Q: The target is a response regulator receiver domain-containing protein from Pedobacter, possibly just one domain of it.

Target sequence: MPYKIYIVEDDSAIRNVLEMILTDAGYEVLAFENFKGLKTQIELVLPDLILMDMTLQEGNGITFCEELKAAALTAKTPILMMSAHFILNPEEEIPCADGFISKPFDIDDLLSIVGKYVS

Starting binder: GMSPRAIRHLEEIAESAEESKRRLRKSKDGEDREWLRNRIEGLEADHDVLKPSFEKRAREREARQQ

Predicted structure:
Amino acid sequence: MPYKIYIVEDDSAIRNVLEMILTDAGYEVLAFENFKGLKTQIELVLPDLILMDMTLQEGNGITFCEELKAAALTAKTPILMMSAHFILNPEEEIPCADGFISKPFDIDDLLSIVGKYVS
Amino acid sequence: GMSPRAIRHLEEIAESAEESKRRLRKSKDGEDREWLRNRIEGLEADHDVLKPSFEKRAREREARQQ
């Protein structure tokens, strides 16, 4: 079975391109425009990795990351935060995240980072 | 060259930026306007990095098939 990656990204074009990139790399991908959709799916099937945009129109992705890490079901699920803002010390500023992806992103860089968590 | 899917996705990003510009012209709320300006900047930056990234991967794929 391929590794399962869930994505939260509110822009449909970026969401679609992320889904294509990761599916083409061999992952099983579900992409959601908001956290509510992710939570509904997680109750059915857990992913191996979550990619969460830090800035969502519905709210702050860091808050959602903290919620997932506090819940027993998802506490061990790796979460990569995607951010357009430069963060000098992301491990200190966003301790709930397992890693970070800068936006804009290069496809090879994205795949390299993702591979560290689903390999 | 880039696949038709990759070309279409780059077009969709550009279209999303244009949609956000249309929303910005109509918006009267300062926080909404700031969010839209940041969104437009981000989408355009994403496009500008993704396009050469797709082109590079297409060249690499073609080289492997030879």
């Amino acid at each position: 079975m391929p590794y399962k990656i869930y994505i939260v990204e509110d822009d449909s074009a970026i969401r679609n391109v992320l889904e294509m990139i990761l599916t083409d790399a061999g992952y099983e991908v579900l992409a959601f425009e908001n956290f509510k959709g992710l939570k509904t799916q997680i109750e059915l099937v857990l992913p191996d990795l979550i990619l969460m945009d830090m800035t969502l129109q519905e709210g702050n992705g860091i808050t959602f990351c903290e919620e997932l890490k506090a819940a027993a079901l998802t506490a061990k699920t790796p979460i990569l935060m995607m951010s357009a803002h430069f963060i000098l010390n992301p491990e200190e500023e966003i301790p709930c995240a397992d890693g970070f992806i800068s936006k804009p992103f290069d496809i090879d860089d994205l795949l390299s980072i993702v591979g560290k968590y689903v390999s | 060259g880039m696949s038709p899917r990759a070309i279409r996705h780059l077009e969709e990003i550009a279209e999303s930026a244009e949609e956000s510009k249309r929303r910005l012209r109509k918006s009267k709320d300062g926080e909404d306007r700031e969010w839209l300006r940041n969104r437009i900047e981000g989408l355009e930056a994403d496009h500008d990095v993704l396009k050469p990234s797709f082109e590079k991967r297409a060249r690499e794929r073609e080289a492997r098939q030879q």

A: All structures and effects on binding here are a model's predictions, presumably reasonable but not measured.

Q: The first step is W35Y, in the binder's second helix, where Trp35 packs against the target's Gln57. What happens?

A: Predicted binding is weaker, so Trp35 stays. Tyrosine still lies against Gln57, and the contacts don't explain the difference.

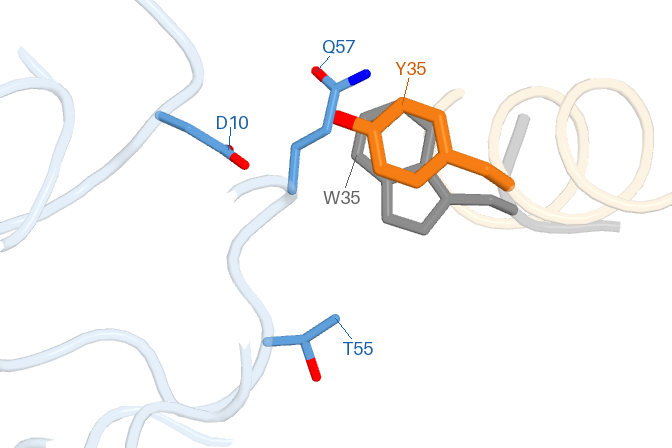
W35Y near target Asp10, Thr55 and Gln57, with the old side chain gray, the new one orange and target residues blue. Each close-up shows one of several predicted models, with close polar atoms joined by dashes; a bond that most other predictions lack is treated as absent in the text.

Q: In the same helix, Asp46 rests on the target's Ile14 and Pro104. What does D46L do?

A: It is predicted to boost binding and becomes the running best. Leucine keeps both contacts and adds the target's Phe105. Elsewhere, binder Glu12 gains a hydrogen bond to target Asn16 and binder Leu50 reaches target Val17, while a few other packing contacts lapse. Removing a charge from this largely nonpolar patch probably helps.

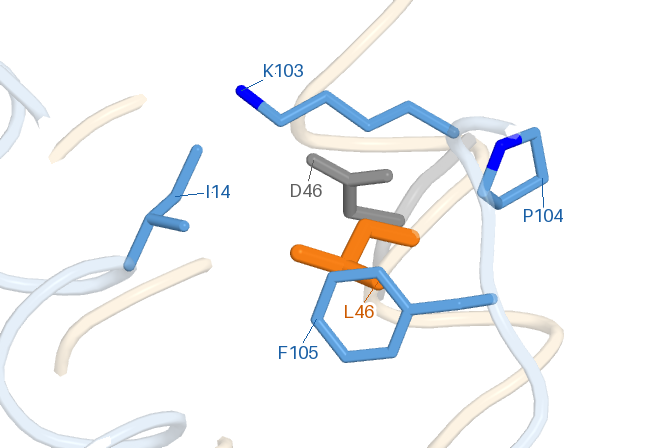
D46L with target Ile14, Lys103, Pro104 and Phe105.

Q: Glu12, in the binder's first helix, now hydrogen-bonds to target Asn16. How does E12M fare?

A: Predicted binding is about the same, and Glu12 is kept. Methionine packs against the target's Ala13 and Asn16, perhaps offsetting the lost bond.

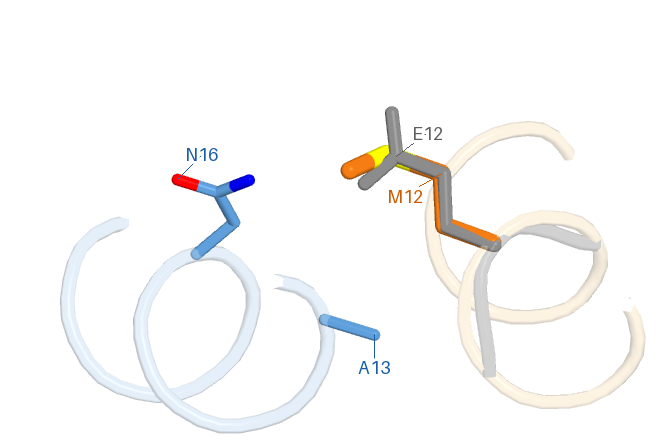
E12M with target Ala13 and Asn16.

Q: And E12D, which shortens the side chain bonded to Asn16?

A: It makes no clear difference to the prediction and is not adopted. Aspartate loses the bond and only grazes target Ala13, suggesting that the bond contributes little.

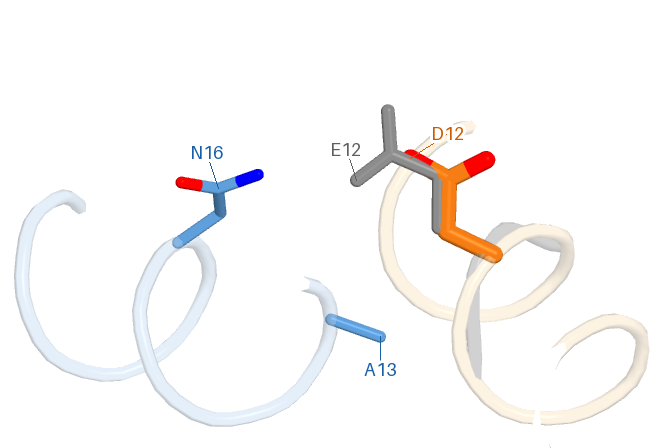
D12 replacing the glutamate in E12D, beside target Ala13 and Asn16.

Q: Binder Leu46 sits against the target's Ile14, Pro104 and Phe105. What about L46Q?

A: This design is predicted to bind more tightly and takes over as the running best. Glutamine holds all three contacts and adds a hydrogen bond to the backbone of Phe105. Binder Ile13 regains its contact with target Ile14, while binder Ser53 loses a hydrogen bond to target Asp106. Glutamine likely suits this spot because it can pack without a charge and also satisfy a polar backbone group.

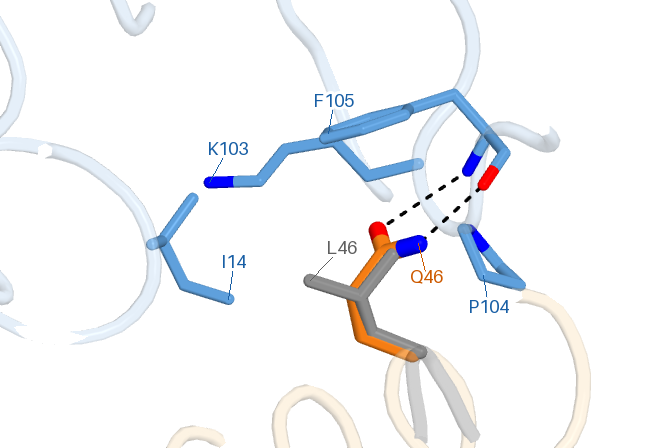
L46Q with target Ile14, Lys103, Pro104 and Phe105.

Q: One helical turn along, binder Leu50 lies on the target's Val17, Phe105 and Ile107. What follows from L50Y?

A: It is predicted to impair binding greatly, so leucine remains. Tyrosine keeps those contacts and reaches target Ile21, but binder Ser53 trades its hydrogen bond to the Ile107 backbone for one to Asp106. The larger ring and its hydroxyl may fit poorly in this hydrophobic site, despite touching more of it.

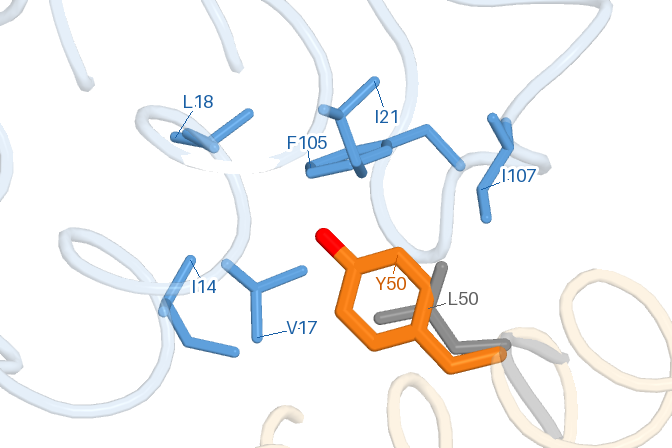
L50Y with target Ile14, Val17, Leu18, Ile21, Phe105 and Ile107.

Q: Gly42, in the binder's second helix, has no steady contact with the target. What does G42Y bring?

A: Predicted binding is essentially unchanged, and glycine stays. The ring settles against the target's Ile14 and Lys103, so there seems to be room for it, but little to gain.

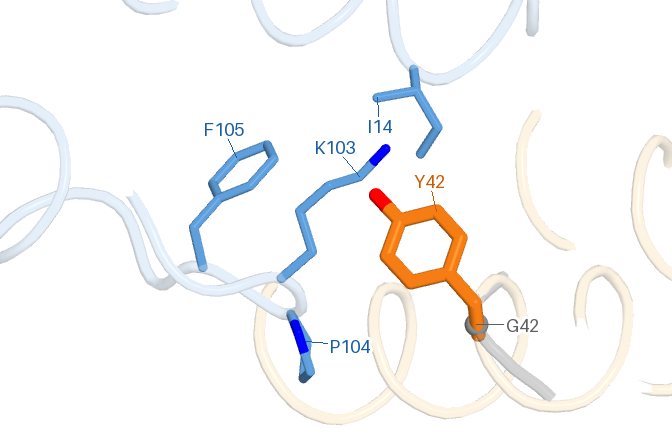
G42Y with target Ile14, Lys103, Pro104 and Phe105.

Q: Binder Gln46 contacts the target's Ile14, Pro104 and Phe105 and bonds to the Phe105 backbone. How does Q46K compare?

A: The mutation is computed to be strongly unfavorable, and Gln46 is retained. The model cannot place this binder with confidence, so its contacts are uncertain. A plausible cause is a positive charge in a largely nonpolar patch near target Lys103. Both neutral residues at this position do better than either charged one.

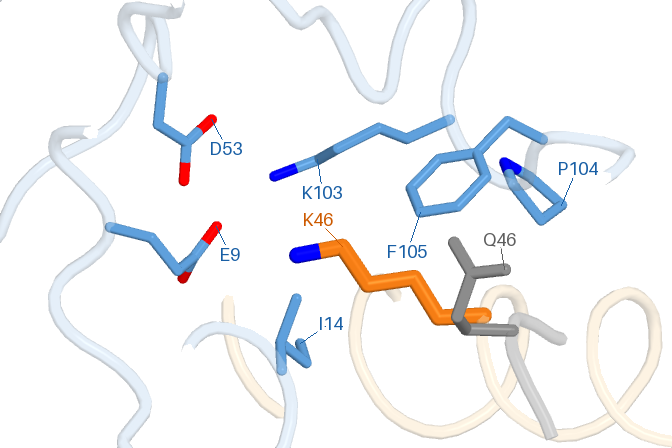
Q46K with target Glu9, Ile14, Asp53, Lys103, Pro104 and Phe105.

Q: What about I7L, in the binder's first helix, where Ile7 makes no lasting target contact?

A: The prediction hardly moves, and Ile7 stays. Leucine also remains clear of the target, as one might expect of so similar a side chain.

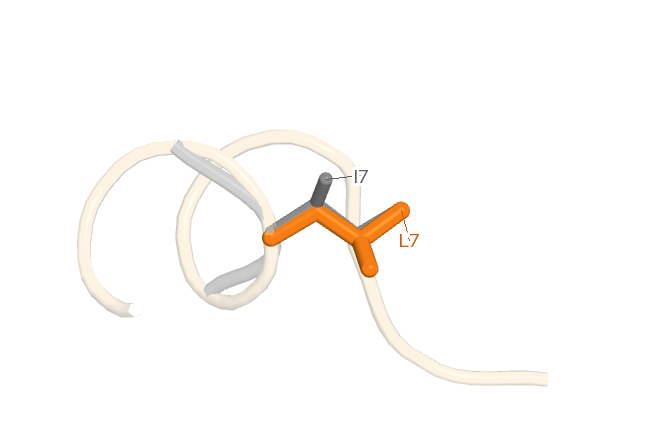
I7L, with no target residue close enough to be drawn.

Q: Phe54, in the binder's second helix, covers the target's Val17, Met20 and Ile107. What is the effect of F54N?

A: It is predicted to diminish binding and is dropped. Asparagine only brushes Ile107, and binder Leu50 loses its contact with Val17, though binder Ser53 regains its bond to Asp106. A small polar side chain is probably a poor partner for this greasy surface.

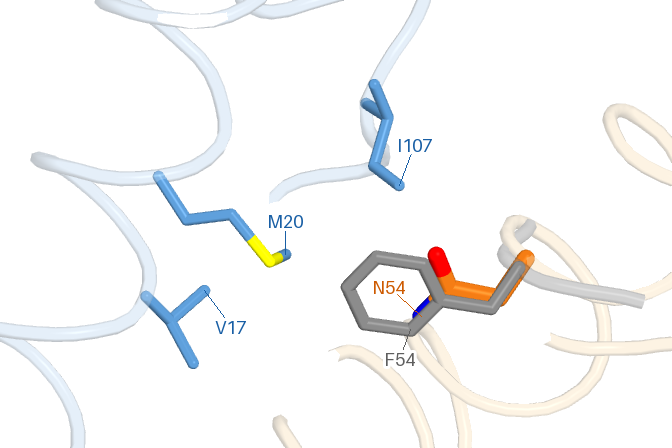
F54N with target Val17, Met20 and Ile107.

Q: E12M comes up again, now with Gln46 in the binder and Glu12 still bonded to target Asn16. What is the result?

A: Predicted binding is level with the running best, which keeps Glu12. As before, methionine exchanges the hydrogen bond for packing on target Ala13 and Asn16.

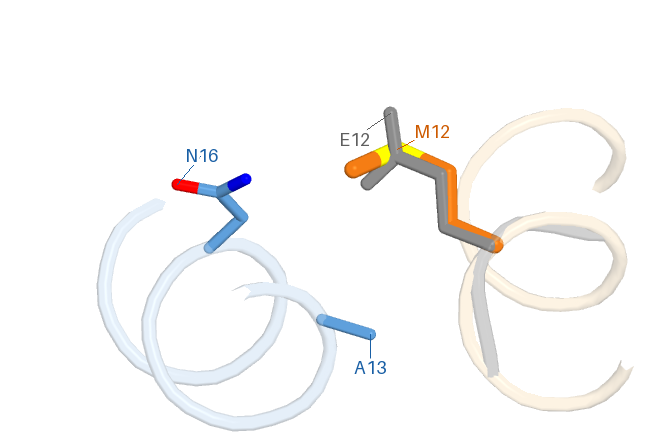
E12M in the Gln46 binder, with target Ala13 and Asn16.

Q: Arg23, in the binder's first helix, just brushes target Gln57. What does reversing its charge with R23E do?

A: It is computed to be roughly neutral and is not carried forward. Glutamate makes no steady target contact, and binder Glu12 loses its bond to Asn16. Neither interaction seems to matter much.

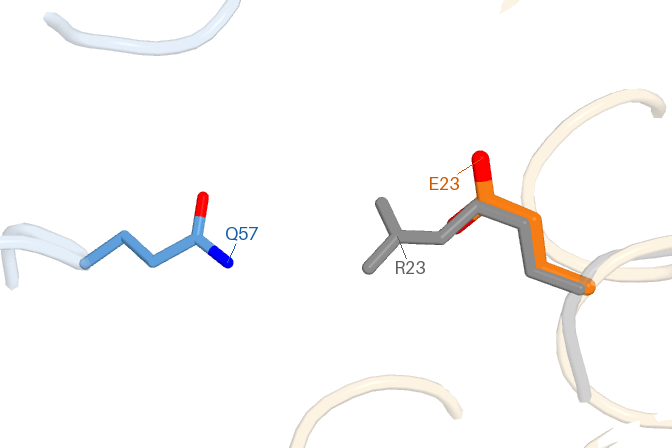
R23E with target Gln57.

Q: Lys56, in the binder's second helix, forms a salt bridge with target Asp108. How does K56R fare?

A: There is no clear change in predicted binding, so Lys56 stays. Arginine bridges to both Asp106 and Asp108, and binder Ser53 bonds to Asp106. These extra links may add little because water competes for such charged groups.

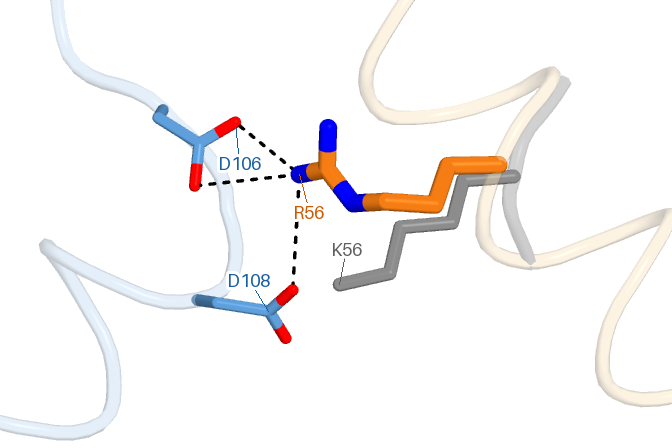
K56R with target Asp106 and Asp108.

Q: Binder Ala45, also in the second helix, rests on target Pro104. And A45V?

A: This design is predicted to bind about as tightly, and alanine is kept. Valine rests on the same proline, its added bulk finding no new partner.

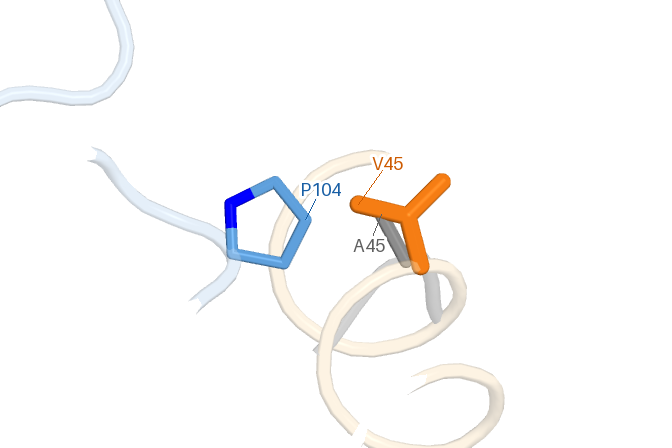
A45V with target Pro104.

Q: What happens when E12A removes the binder side chain that bonds to target Asn16?

A: Predicted binding holds steady, and Glu12 remains. Alanine makes only glancing contact with target Ala13. With methionine, aspartate and alanine all tolerated, this position appears to bear little of the load.

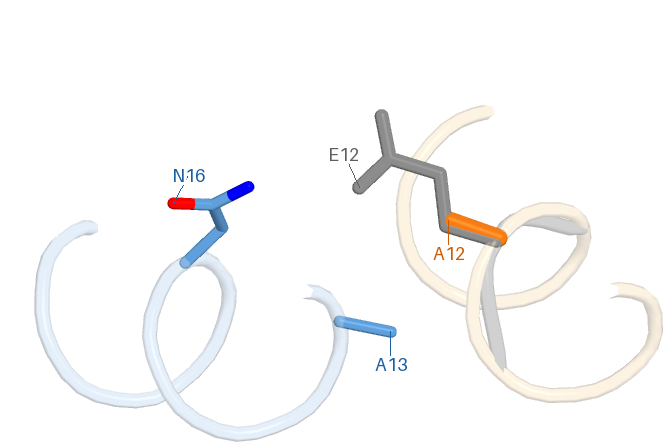
E12A with target Ala13 and Asn16.

Q: Back at binder Phe54, against the target's Val17, Met20 and Ile107, what does F54M do?

A: Predicted binding is much the same, and the running best keeps Phe54. Methionine touches all three residues, but only lightly. Set beside asparagine, this suggests that a sizable nonpolar side chain matters more than an aromatic ring or close packing.

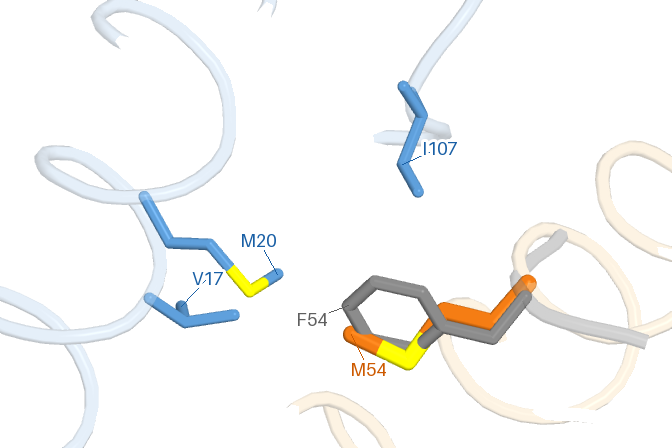
F54M with target Val17, Met20 and Ile107.

Q: And W35I, where binder Trp35 leans on target Gln57?

A: It is computed to have little effect, and Trp35 stays. Isoleucine has no steady contact with the target, so touching Gln57 seems dispensable. Why tyrosine does worse while keeping that contact remains unexplained.

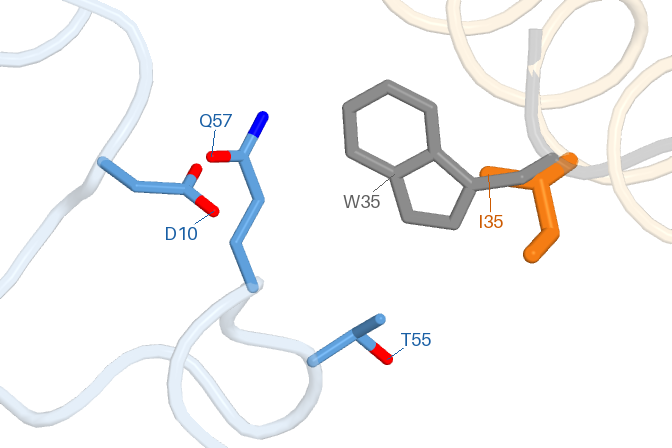
W35I with target Asp10, Thr55 and Gln57.

Q: Which design is best overall?

A: The one carrying D46Q, reached by way of leucine. With that single mutation, its predicted binding is far stronger than the starting binder's, and its interface is modelled with confidence.

Final binder: GMSPRAIRHLEEIAESAEESKRRLRKSKDGEDREWLRNRIEGLEAQHDVLKPSFEKRAREREARQQ

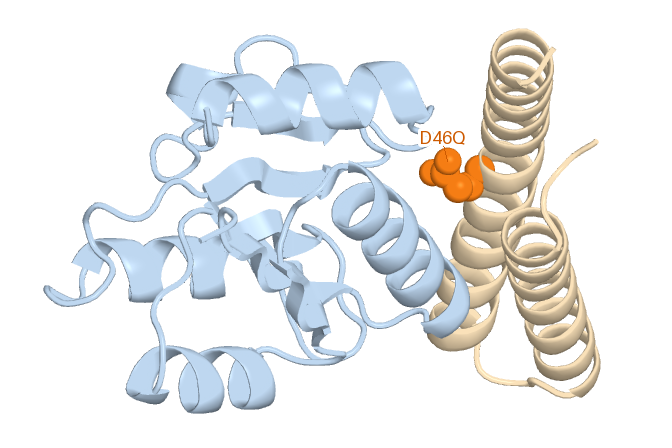
The final complex, with the target pale blue, the binder pale orange and the mutated side chain of D46Q as orange spheres.

Q: What does this target want from a binder?

A: The predictions favor a snug fit to the hydrophobic surface formed by the target's Ile14, Val17, Met20, Pro104, Phe105 and Ile107. At binder position 46 they prefer an uncharged residue, with glutamine best because, it seems, it both packs and bonds to the Phe105 backbone. They favor leucine at 50 and a sizable nonpolar residue, phenylalanine or methionine, at 54.

Around this core, binder Arg39 pairs with target Asp10 and Asp11, Arg5 with Asp24, and Lys56 and Arg57 with Asp108. Binder His9, Ile13, Leu43 and Val49 add packing, and Ser16 and Ser53 add hydrogen bonds. Of these, only Lys56 is varied, so their individual worth is unknown.

The substitutions at binder positions 7, 12, 23, 42, 45 and 56 barely shift predicted binding, even when they add contacts. The predictions argue against a charge at 46, especially lysine, against tyrosine at 50 or 35, and against asparagine at 54.